Mutations in a minibinder designed against a DUF305 domain-containing protein

The starting design was an 83-residue minibinder that laid its β-sheet against a DUF305 domain-containing protein from Ponticaulis sp. All structures and outcomes described here were predicted by computer, not measured in an experiment.

Target sequence: MKTLIASTMLGMAMLASPAALADHHEEHAAKYSVKTSTIGDLLDNPETLAIFEKHLPEIVSHPQIDMGRMMTLGEAQSYEPGMISDEKLEAMDADLAALH

Starting design: PPPVEDMTDEEAAELVRRALRDVAPVEEITEVIRFTFGGHVFWYLEFYDERGREWRAMAPPHQDTISLRSYDEKNRYVRVVIQ

A model of the two together, with the target as the first chain:
């Protein structure tokens, strides 16, 4: 059917202001996020996997990582807050938001 | 319910059966695996439901949620909250 994806176009027309409001659209364009993408999704795409390995190689190399595929990294942080810091997740989200 | 880290395989299987009886009634459990992350114990199970659908379940510590995934649904994740 024709793309109930129409919800994606909420108010983007208000971008008549030239660059001043560009910041607010990056979140809508983000395909991946540490809060919404599961560990499994990030592992299965080569571009997100590279970002995952860059920031959290210890998680990616964990022998039983496949059993945690259903969690997001935000959820996993509650179990390993020292390894999975807010700072690392913010940096990871910045890299993820730069992907198409 | 006992803490997840103190469960046997049979107790973890029973937890999942009970938690999912109204969502995905378990017919046969084919894998029960205990794993750790951050010093916390998790349980991972694979099972078939009454209709022959294949599921994965993960029981995190402190057990107020169970995460479900069906192989037939292109690896989509379903989260079930247990009261």
């Amino acid at each position: 059917m024709k793309t109930l994806i129409a919800s994606t176009m909420l108010g983007m027309a208000m971008l008549a202001s030239p660059a001043a409001l560009a910041d607010h659209h990056e979140e809508h364009a983000a395909k991946y996020s540490v809060k919404t993408s599961t560990i499994g999704d990030l592992l299965d795409n080569p571009e997100t996997l590279a970002i995952f390995e860059k920031h959290l190689p210890e998680i990616v190399s964990h022998p039983q990582i496949d059993m945690g595929r259903m969690m997001t990294l935000g959820e996993a942080q509650s179990y390993e807050p020292g390894m999975i810091s807010d700072e690392k997740l913010e940096a990871m989200d910045a890299d993820l938001a730069a992907l198409h | 319910p006992p803490p997840v880290e103190d469960m046997t395989d049979e107790e973890a299987a029973e937890l999942v059966r009970r938690a999912l009886r109204d969502v995905a009634p378990v017919e046969e459990i084919t894998e029960v695996i205990r794993f750790t992350f951050g010093g916390h114990v998790f349980w991972y199970l694979e099972f078939y439901d009454e209709r022959g659908r294949e599921w994965r379940a993960m029981a995190p510590p402190h057990q107020d949620t169970i995460s479900l995934r069906s192989y037939d649904e292109k690896n989509r994740y379903v989260r079930v909250v247990i009261q």

Binder I33, F35 and Y44 rested on target M67, while binder F37, H40, F42 and P61 gathered around target Y79. Target M70 and M71 lay against the middle of the sheet, and binder R79 formed a salt bridge with target E75. Each candidate was compared with the reference, the best design up to that point. Mutations always refer to the binder.

Y44F removed the hydroxyl from a strand 2 tyrosine that touched target M67 and M70. The candidate ranked level with the reference and was not kept. The phenylalanine still met target M67, although both it and binder M58 lost contact with target M70. The hydroxyl appeared dispensable.

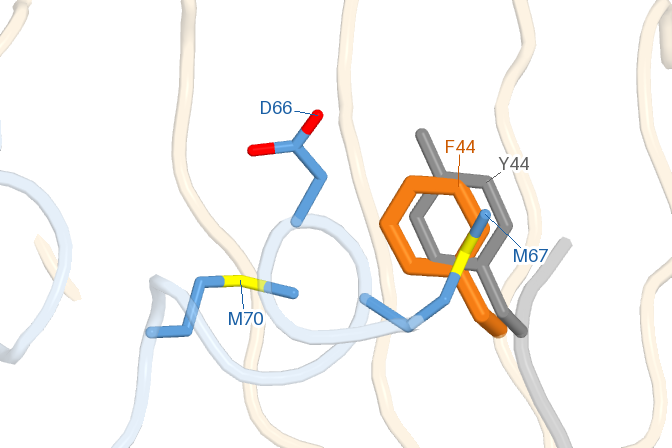
Y44F beside target D66, M67 and M70, with the old side chain in gray, the new one in orange and target residues in blue. Throughout, dashed lines are the polar contacts of just the one model drawn; a bond that most other predictions lack is treated as absent in the text.

L68F enlarged a strand 4 leucine that only grazed target M70. The ranking was essentially unchanged, and leucine stayed. The ring came no closer to gripping target M70, and binder M58 and S67 lost their contacts with it, so the added bulk seemed to offer nothing.

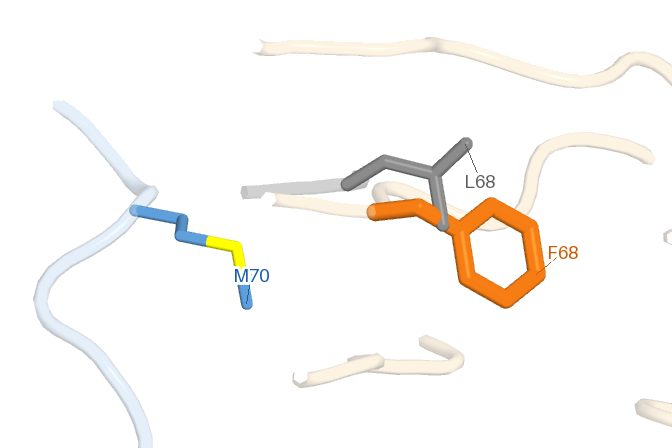
L68F with target M70.

H40R/P61L replaced a strand 2 histidine and a loop proline, both of which lay against target Y79. This candidate underperformed in silico and could not be placed on the target with confidence. Losing two compact rings around the tyrosine may have been responsible, but the mutations could not be judged separately.

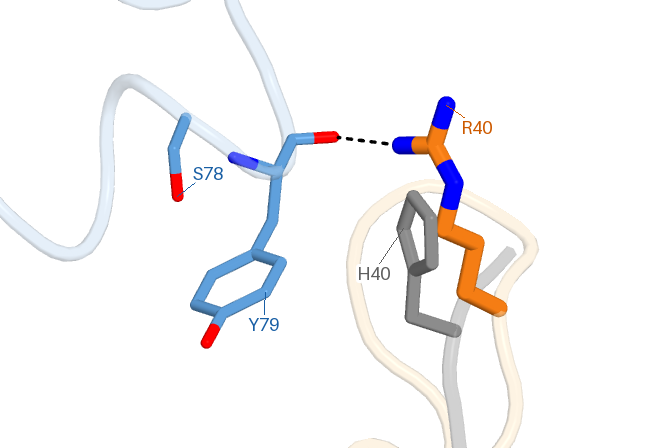
H40R near target S78 and Y79.

S67M lengthened a strand 4 serine that touched target M70. It ranked better and became the reference. The new methionine reached both target M70 and M71, though binder M58 lost contact with target M70. A flexible, nonpolar side chain probably suited these methionines better than a small hydroxyl did.

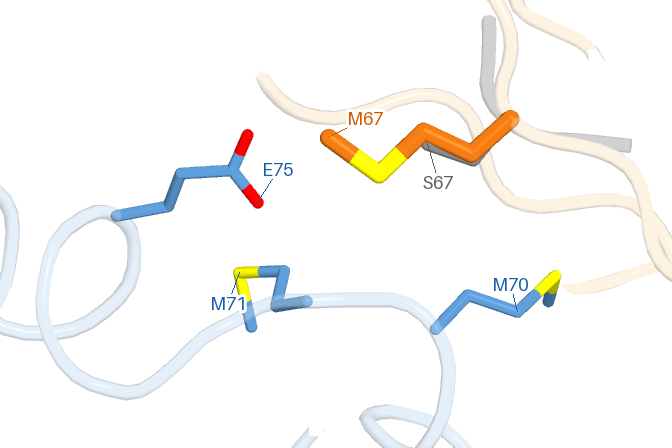
S67M with target M70, M71 and E75.

R56E reversed the charge of a strand 3 arginine that sat close to the likewise positive target R69. The candidate outperformed the reference in silico and replaced it. The glutamate lay against target M70, binder M58 regained that contact, and binder R79 gained a hydrogen bond to the backbone of target M70. No new salt bridge appeared, so relief of charge repulsion was the likelier explanation.

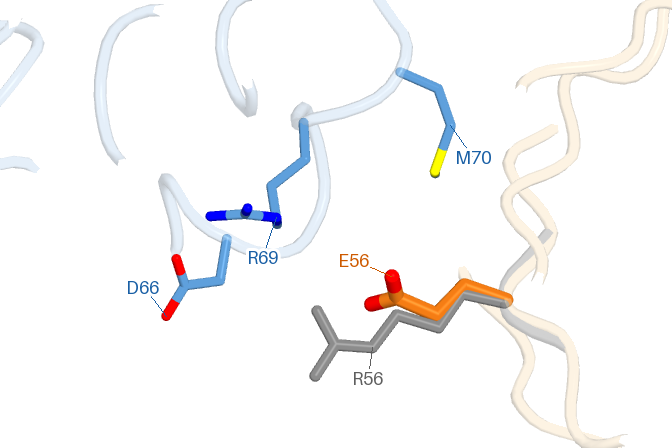
R56E near target D66, R69 and M70, with the old binder overlaid on the new pose.

Y44F/M58L changed the tyrosine on target M67 and M70 together with a strand 3 methionine on target M70 and M71. The pair ranked better, and both mutations were carried forward. The new residues kept the same partners in a shifted pose, in which binder R69 packed against target R69 and binder P61 lost a backbone hydrogen bond to target Y79. The less flexible leucine may have fitted the methionines more snugly. However, M58L was never tested alone, and Y44F had been neutral only in an earlier design, so neither could take the credit.

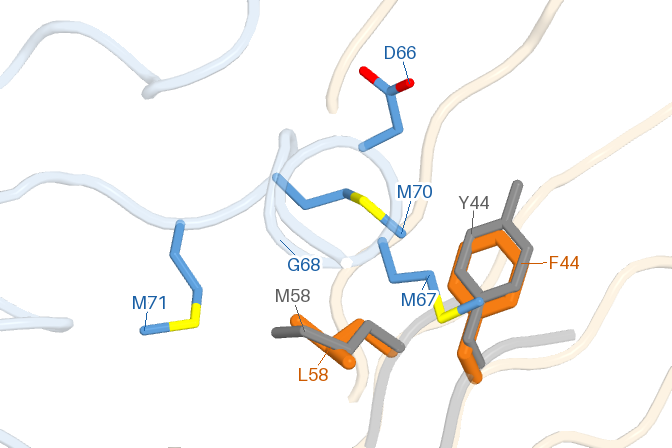
Y44F/M58L with target D66, M67, G68, M70 and M71.

T65L altered a strand 4 threonine that had no consistent contact with the target. The result outperformed the reference in silico and took its place. The leucine made no steady contact either, but the hydrogen bond between the binder P61 backbone and target Y79 returned, and binder Y77 gained one to target T38. The benefit was presumably indirect, perhaps through the way the sheet settled.

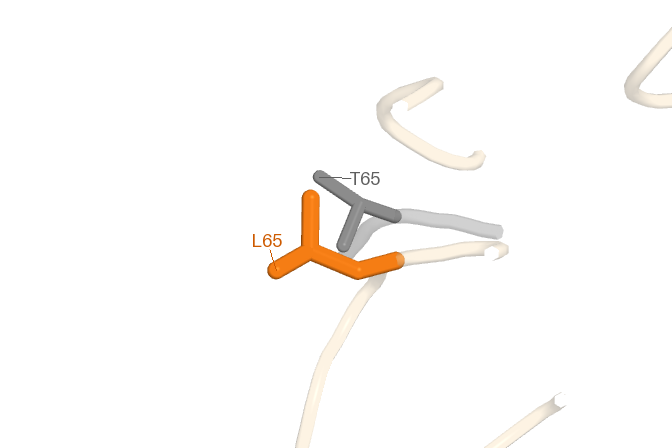
T65L, with no target residue close enough to show.

T36D placed a negative charge on strand 1, where the threonine had brushed target H62 and Q64. It ranked worse. The aspartate only skimmed target Q64, a change too small to explain the result. Aspartate is generally less suited to a β-strand than threonine, which may have mattered between binder F35 and F37.

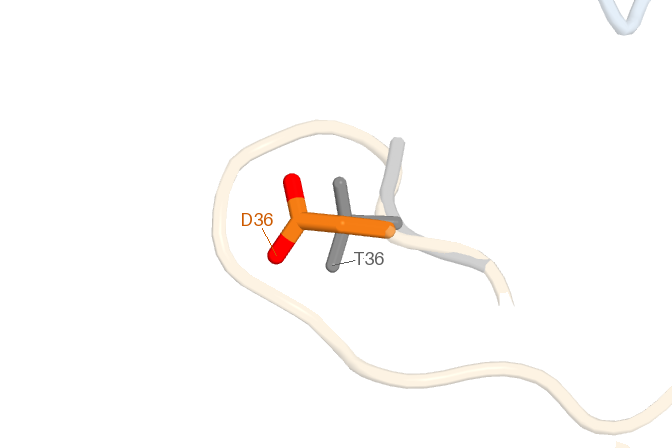
T36D, with the old binder overlaid on the new pose and no target residue near enough to show.

F35W enlarged a strand 1 phenylalanine that rested on target Q64 and M67. The candidate ranked far worse. The tryptophan contacted target M67, G68 and M71, the pose shifted, and binder P61 and Q63 both lost their hydrogen bonds to target Y79. The larger ring apparently gained local contacts at the expense of the fit elsewhere.

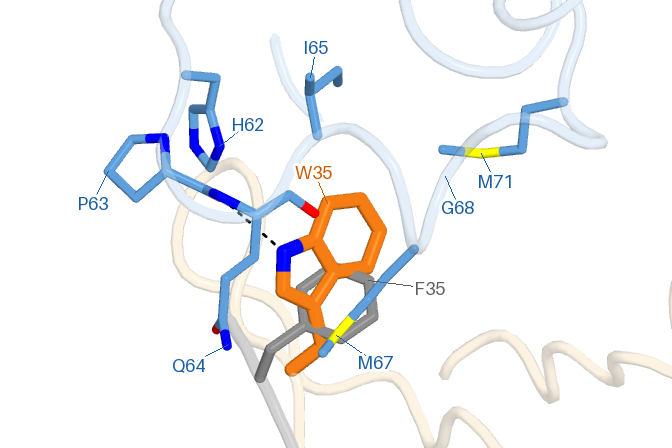
F35W among target Q64, M67, G68 and M71, with the old binder overlaid on the new pose.

F35W/H62K combined the same replacement of the ring on target Q64 and M67 with a change to a loop histidine that had no steady target contact. This pair underperformed in silico. The tryptophan touched target Q64, M67, G68 and M71, and the lysine grazed target Y79. Both hydrogen bonds to that tyrosine were again missing, a plausible cause that could not be assigned to one mutation here.

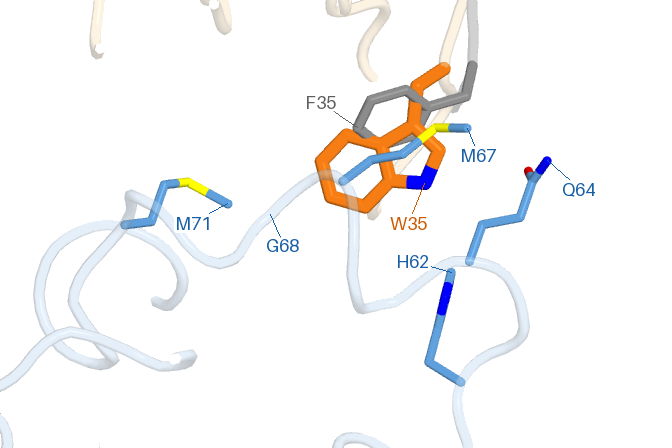
F35W from F35W/H62K beside target Q64, M67, G68 and M71, with the old binder overlaid on the new pose.

D22G removed the side chain of a loop aspartate that did not regularly touch the target. The candidate ranked below the reference. The glycine made no steady contact, and the interface offered no explanation, although glycine can loosen a loop.

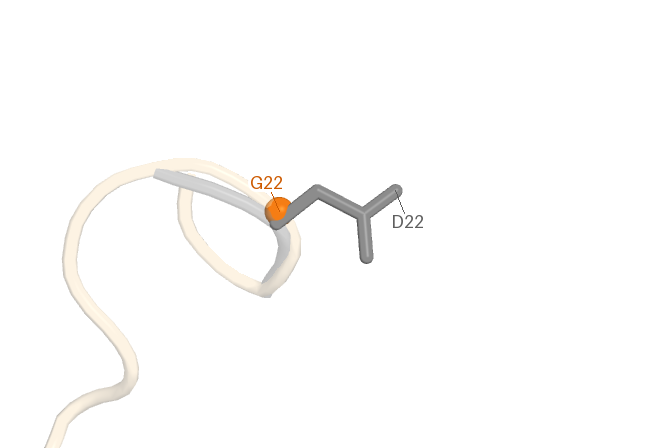
D22G, with the old binder overlaid on the new pose and no target residue in range.

P60D replaced a loop proline that lightly touched target Y79. It underperformed in silico by a wide margin. In a shifted pose, the aspartate hydrogen-bonded to target Y79 and binder R69 formed a salt bridge with target D41. However, binder F37 left target I59 and H62, and binder P61 lost its hydrogen bond to target Y79. The proline had probably held the loop in a shape worth more than the new polar contacts.

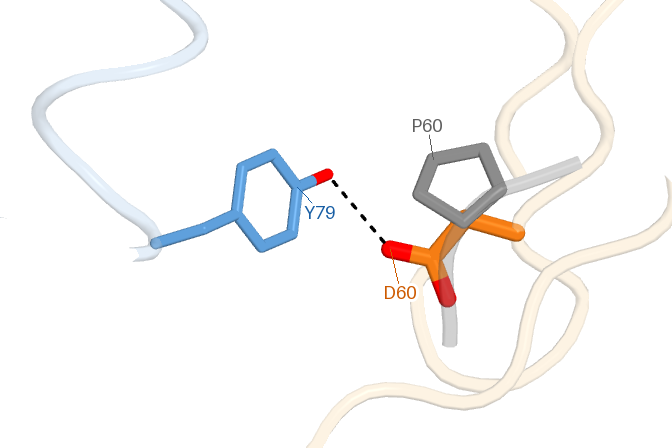
P60D with target Y79, the old binder overlaid on the new pose.

H62K was then tested alone, replacing the loop histidine that lacked a steady partner on the target. It ranked worse. The lysine made only glancing contact with target Y79, while binder P61 and Q63 lost their hydrogen bonds to it. This mutation could therefore disrupt those bonds without F35W, possibly by rearranging the loop.

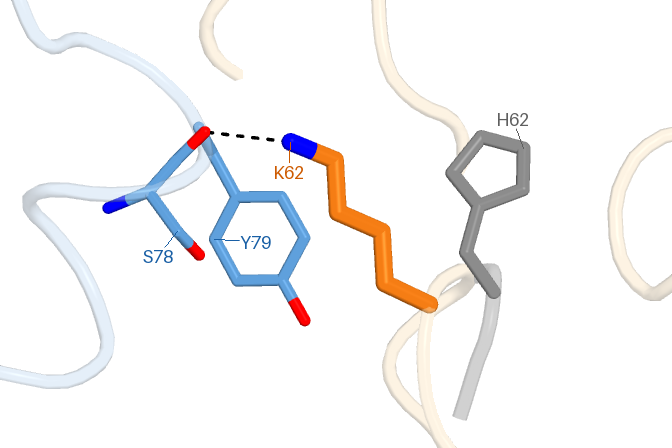
H62K near target S78 and Y79.

Y77F removed the hydroxyl from a strand 5 tyrosine that hydrogen-bonded to target T38 and packed against target T38 and M70. The ranking was far worse. The ring kept its packing but could no longer form the hydrogen bond. The bonds from binder R79 to the target M70 backbone and from binder P61 to target Y79 also disappeared. Unlike the hydroxyl at binder position 44, this one seemed to help align the whole interface.

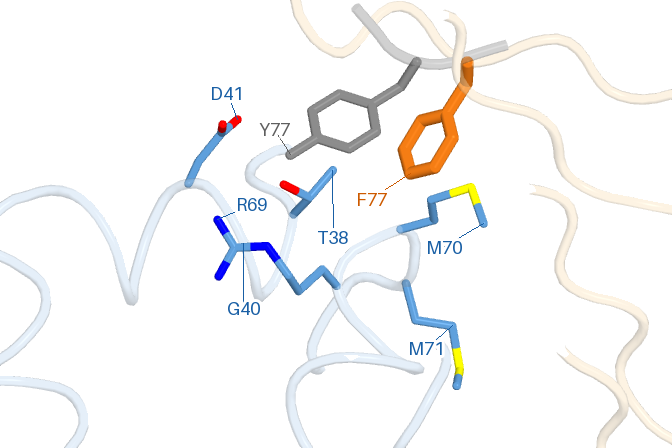
Y77F with target T38, G40, D41, R69, M70 and M71.

E14A shortened a glutamate in helix 1 that had no regular target contact. The candidate ranked about the same and was not adopted. The pose shifted, but the alanine also made no steady contact, suggesting that this side chain mattered little to the interface.

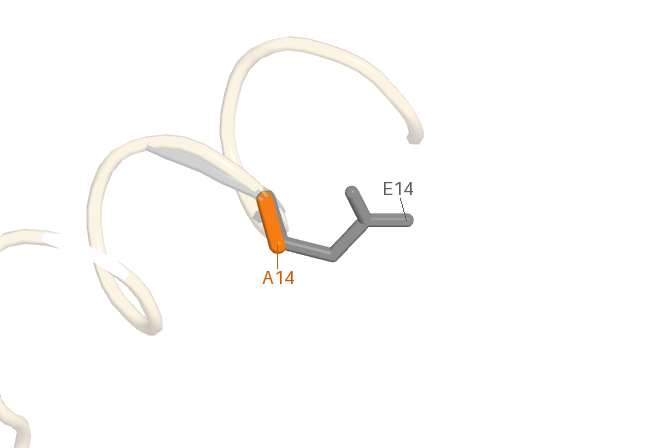
E14A, with the old binder overlaid on the new pose and no target residue close enough to show.

F42Y added a hydroxyl to a strand 2 phenylalanine lying against target M71 and Y79. It underperformed the reference in silico. The tyrosine exchanged that packing for a hydrogen bond to target E80, which binder H40 also engaged. Binder F37 gained contact with target M83, but both it and binder H40 came away from target Y79, and the binder P61 hydrogen bond was lost. The hydroxyl appeared to draw the aromatic cluster off its nonpolar seat.

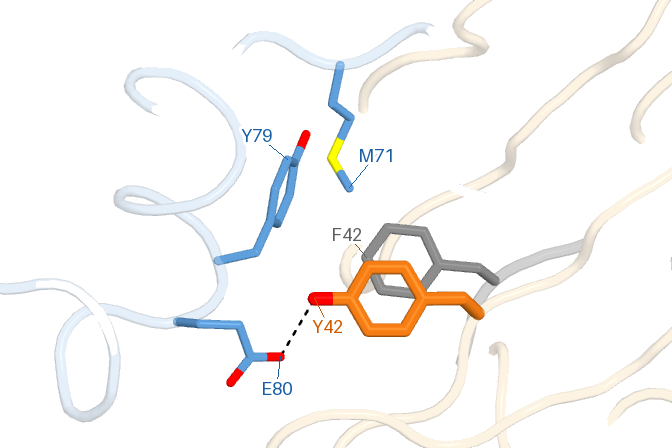
F42Y with target M71, Y79 and E80.

A19M/N75G changed a helix 1 alanine and a loop asparagine, neither in steady contact with the target. Together they ranked far worse. The new residues also lacked steady contacts, but the pose shifted: binder M67 reached target E75, binder Y77 left target M70, and binder P61 lost its hydrogen bond to target Y79. Either mutation might have disturbed the binder's own structure.

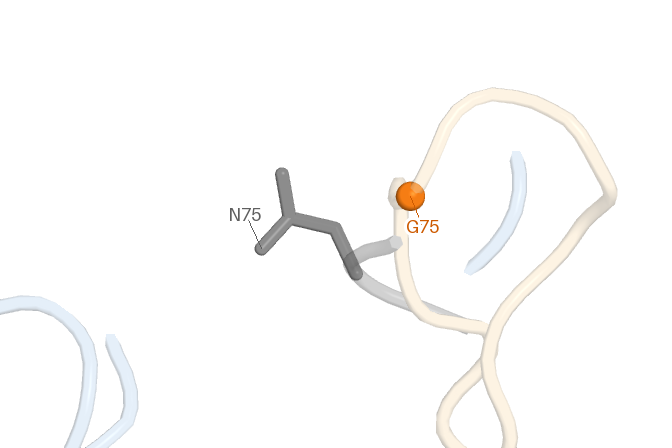
N75G, with the old binder overlaid on the new pose and no target residue nearby.

F35W/Y48R enlarged the ring on target Q64 and M67 and replaced a strand 2 tyrosine with no consistent target contact. The combination ranked worse. The tryptophan met target M67, G68 and M71, while the arginine found no steady partner. In the shifted pose, binder Y77 gained a hydrogen bond to target D41, but binder P61 and Q63 lost theirs to target Y79. This loss accompanied every F35W candidate, consistent with an oversized ring, and the contribution of Y48R remained unknown.

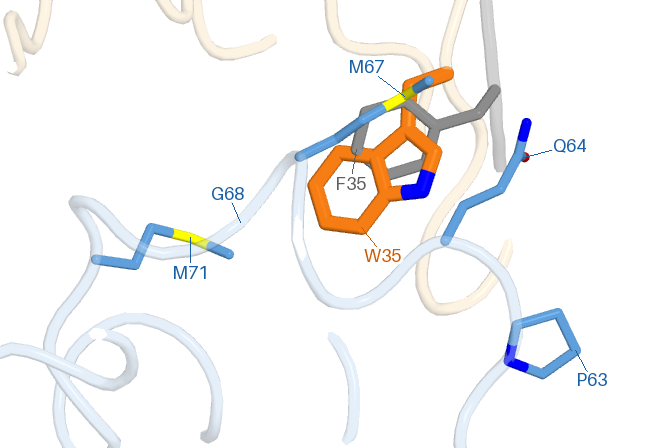
F35W from F35W/Y48R with target P63, Q64, M67, G68 and M71.

L68V shortened the strand 4 leucine at the fringe of target M70. The candidate fell far below the reference in silico. The valine still grazed target M70, which gained contact with binder E56 and lost it with binder L58. These changes hardly explained so large a drop. Since phenylalanine had been tolerated in the starting design, this position may need bulk to support the binder's own packing.

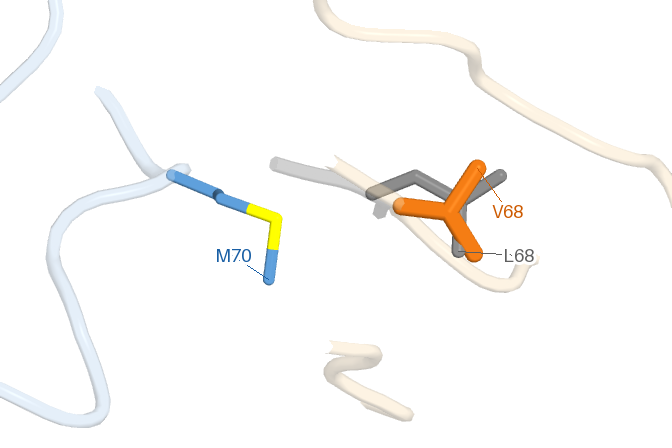
L68V with target M70.

The best design overall was the reference established by T65L, carrying Y44F/R56E/M58L/T65L/S67M. It ranked far better than the starting design, and its interface was predicted with confidence.

Final design: PPPVEDMTDEEAAELVRRALRDVAPVEEITEVIRFTFGGHVFWFLEFYDERGREWEALAPPHQDLIMLRSYDEKNRYVRVVIQ

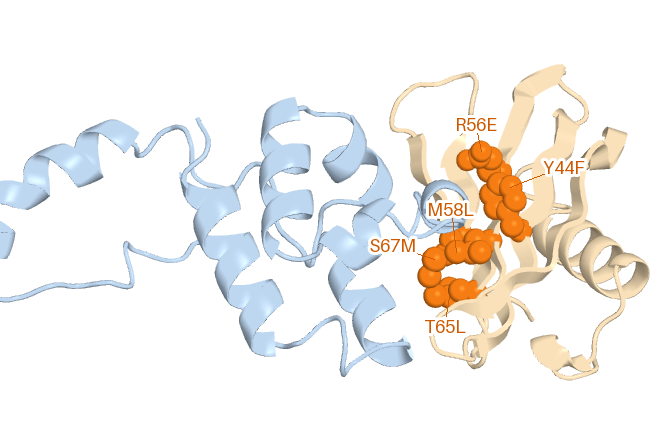
The final complex, with the target in pale blue, the binder in pale orange and the side chains that differ from the start as orange spheres.

For this target, the predictions favored a largely nonpolar sheet covering its M67, M70, M71 and Y79. On the binder, I33, F35 and F44 covered target M67, while L58 and M67 covered target M70 and M71. Binder F37, H40, F42 and P61 surrounded target Y79, with F37 also reaching target I59, H62, A76 and E80. The favored polar contacts ran from binder Y77 to target T38, from binder R79 to target E75 and the M70 backbone, and from binder Q63 and the P61 backbone to target Y79. Glutamate was preferred to arginine at binder position 56, near target R69, and leucine to threonine at position 65.

The predictions argued against tryptophan at binder position 35, aspartate at 36, an added hydroxyl at 42, removal of the hydroxyl at 77 and a smaller side chain at 68. They also favored leaving the binder loop from P60 to Q63 intact and treating glycine substitutions in other loops with caution. New contacts generally did not compensate when the modelled fit around target Y79 was lost.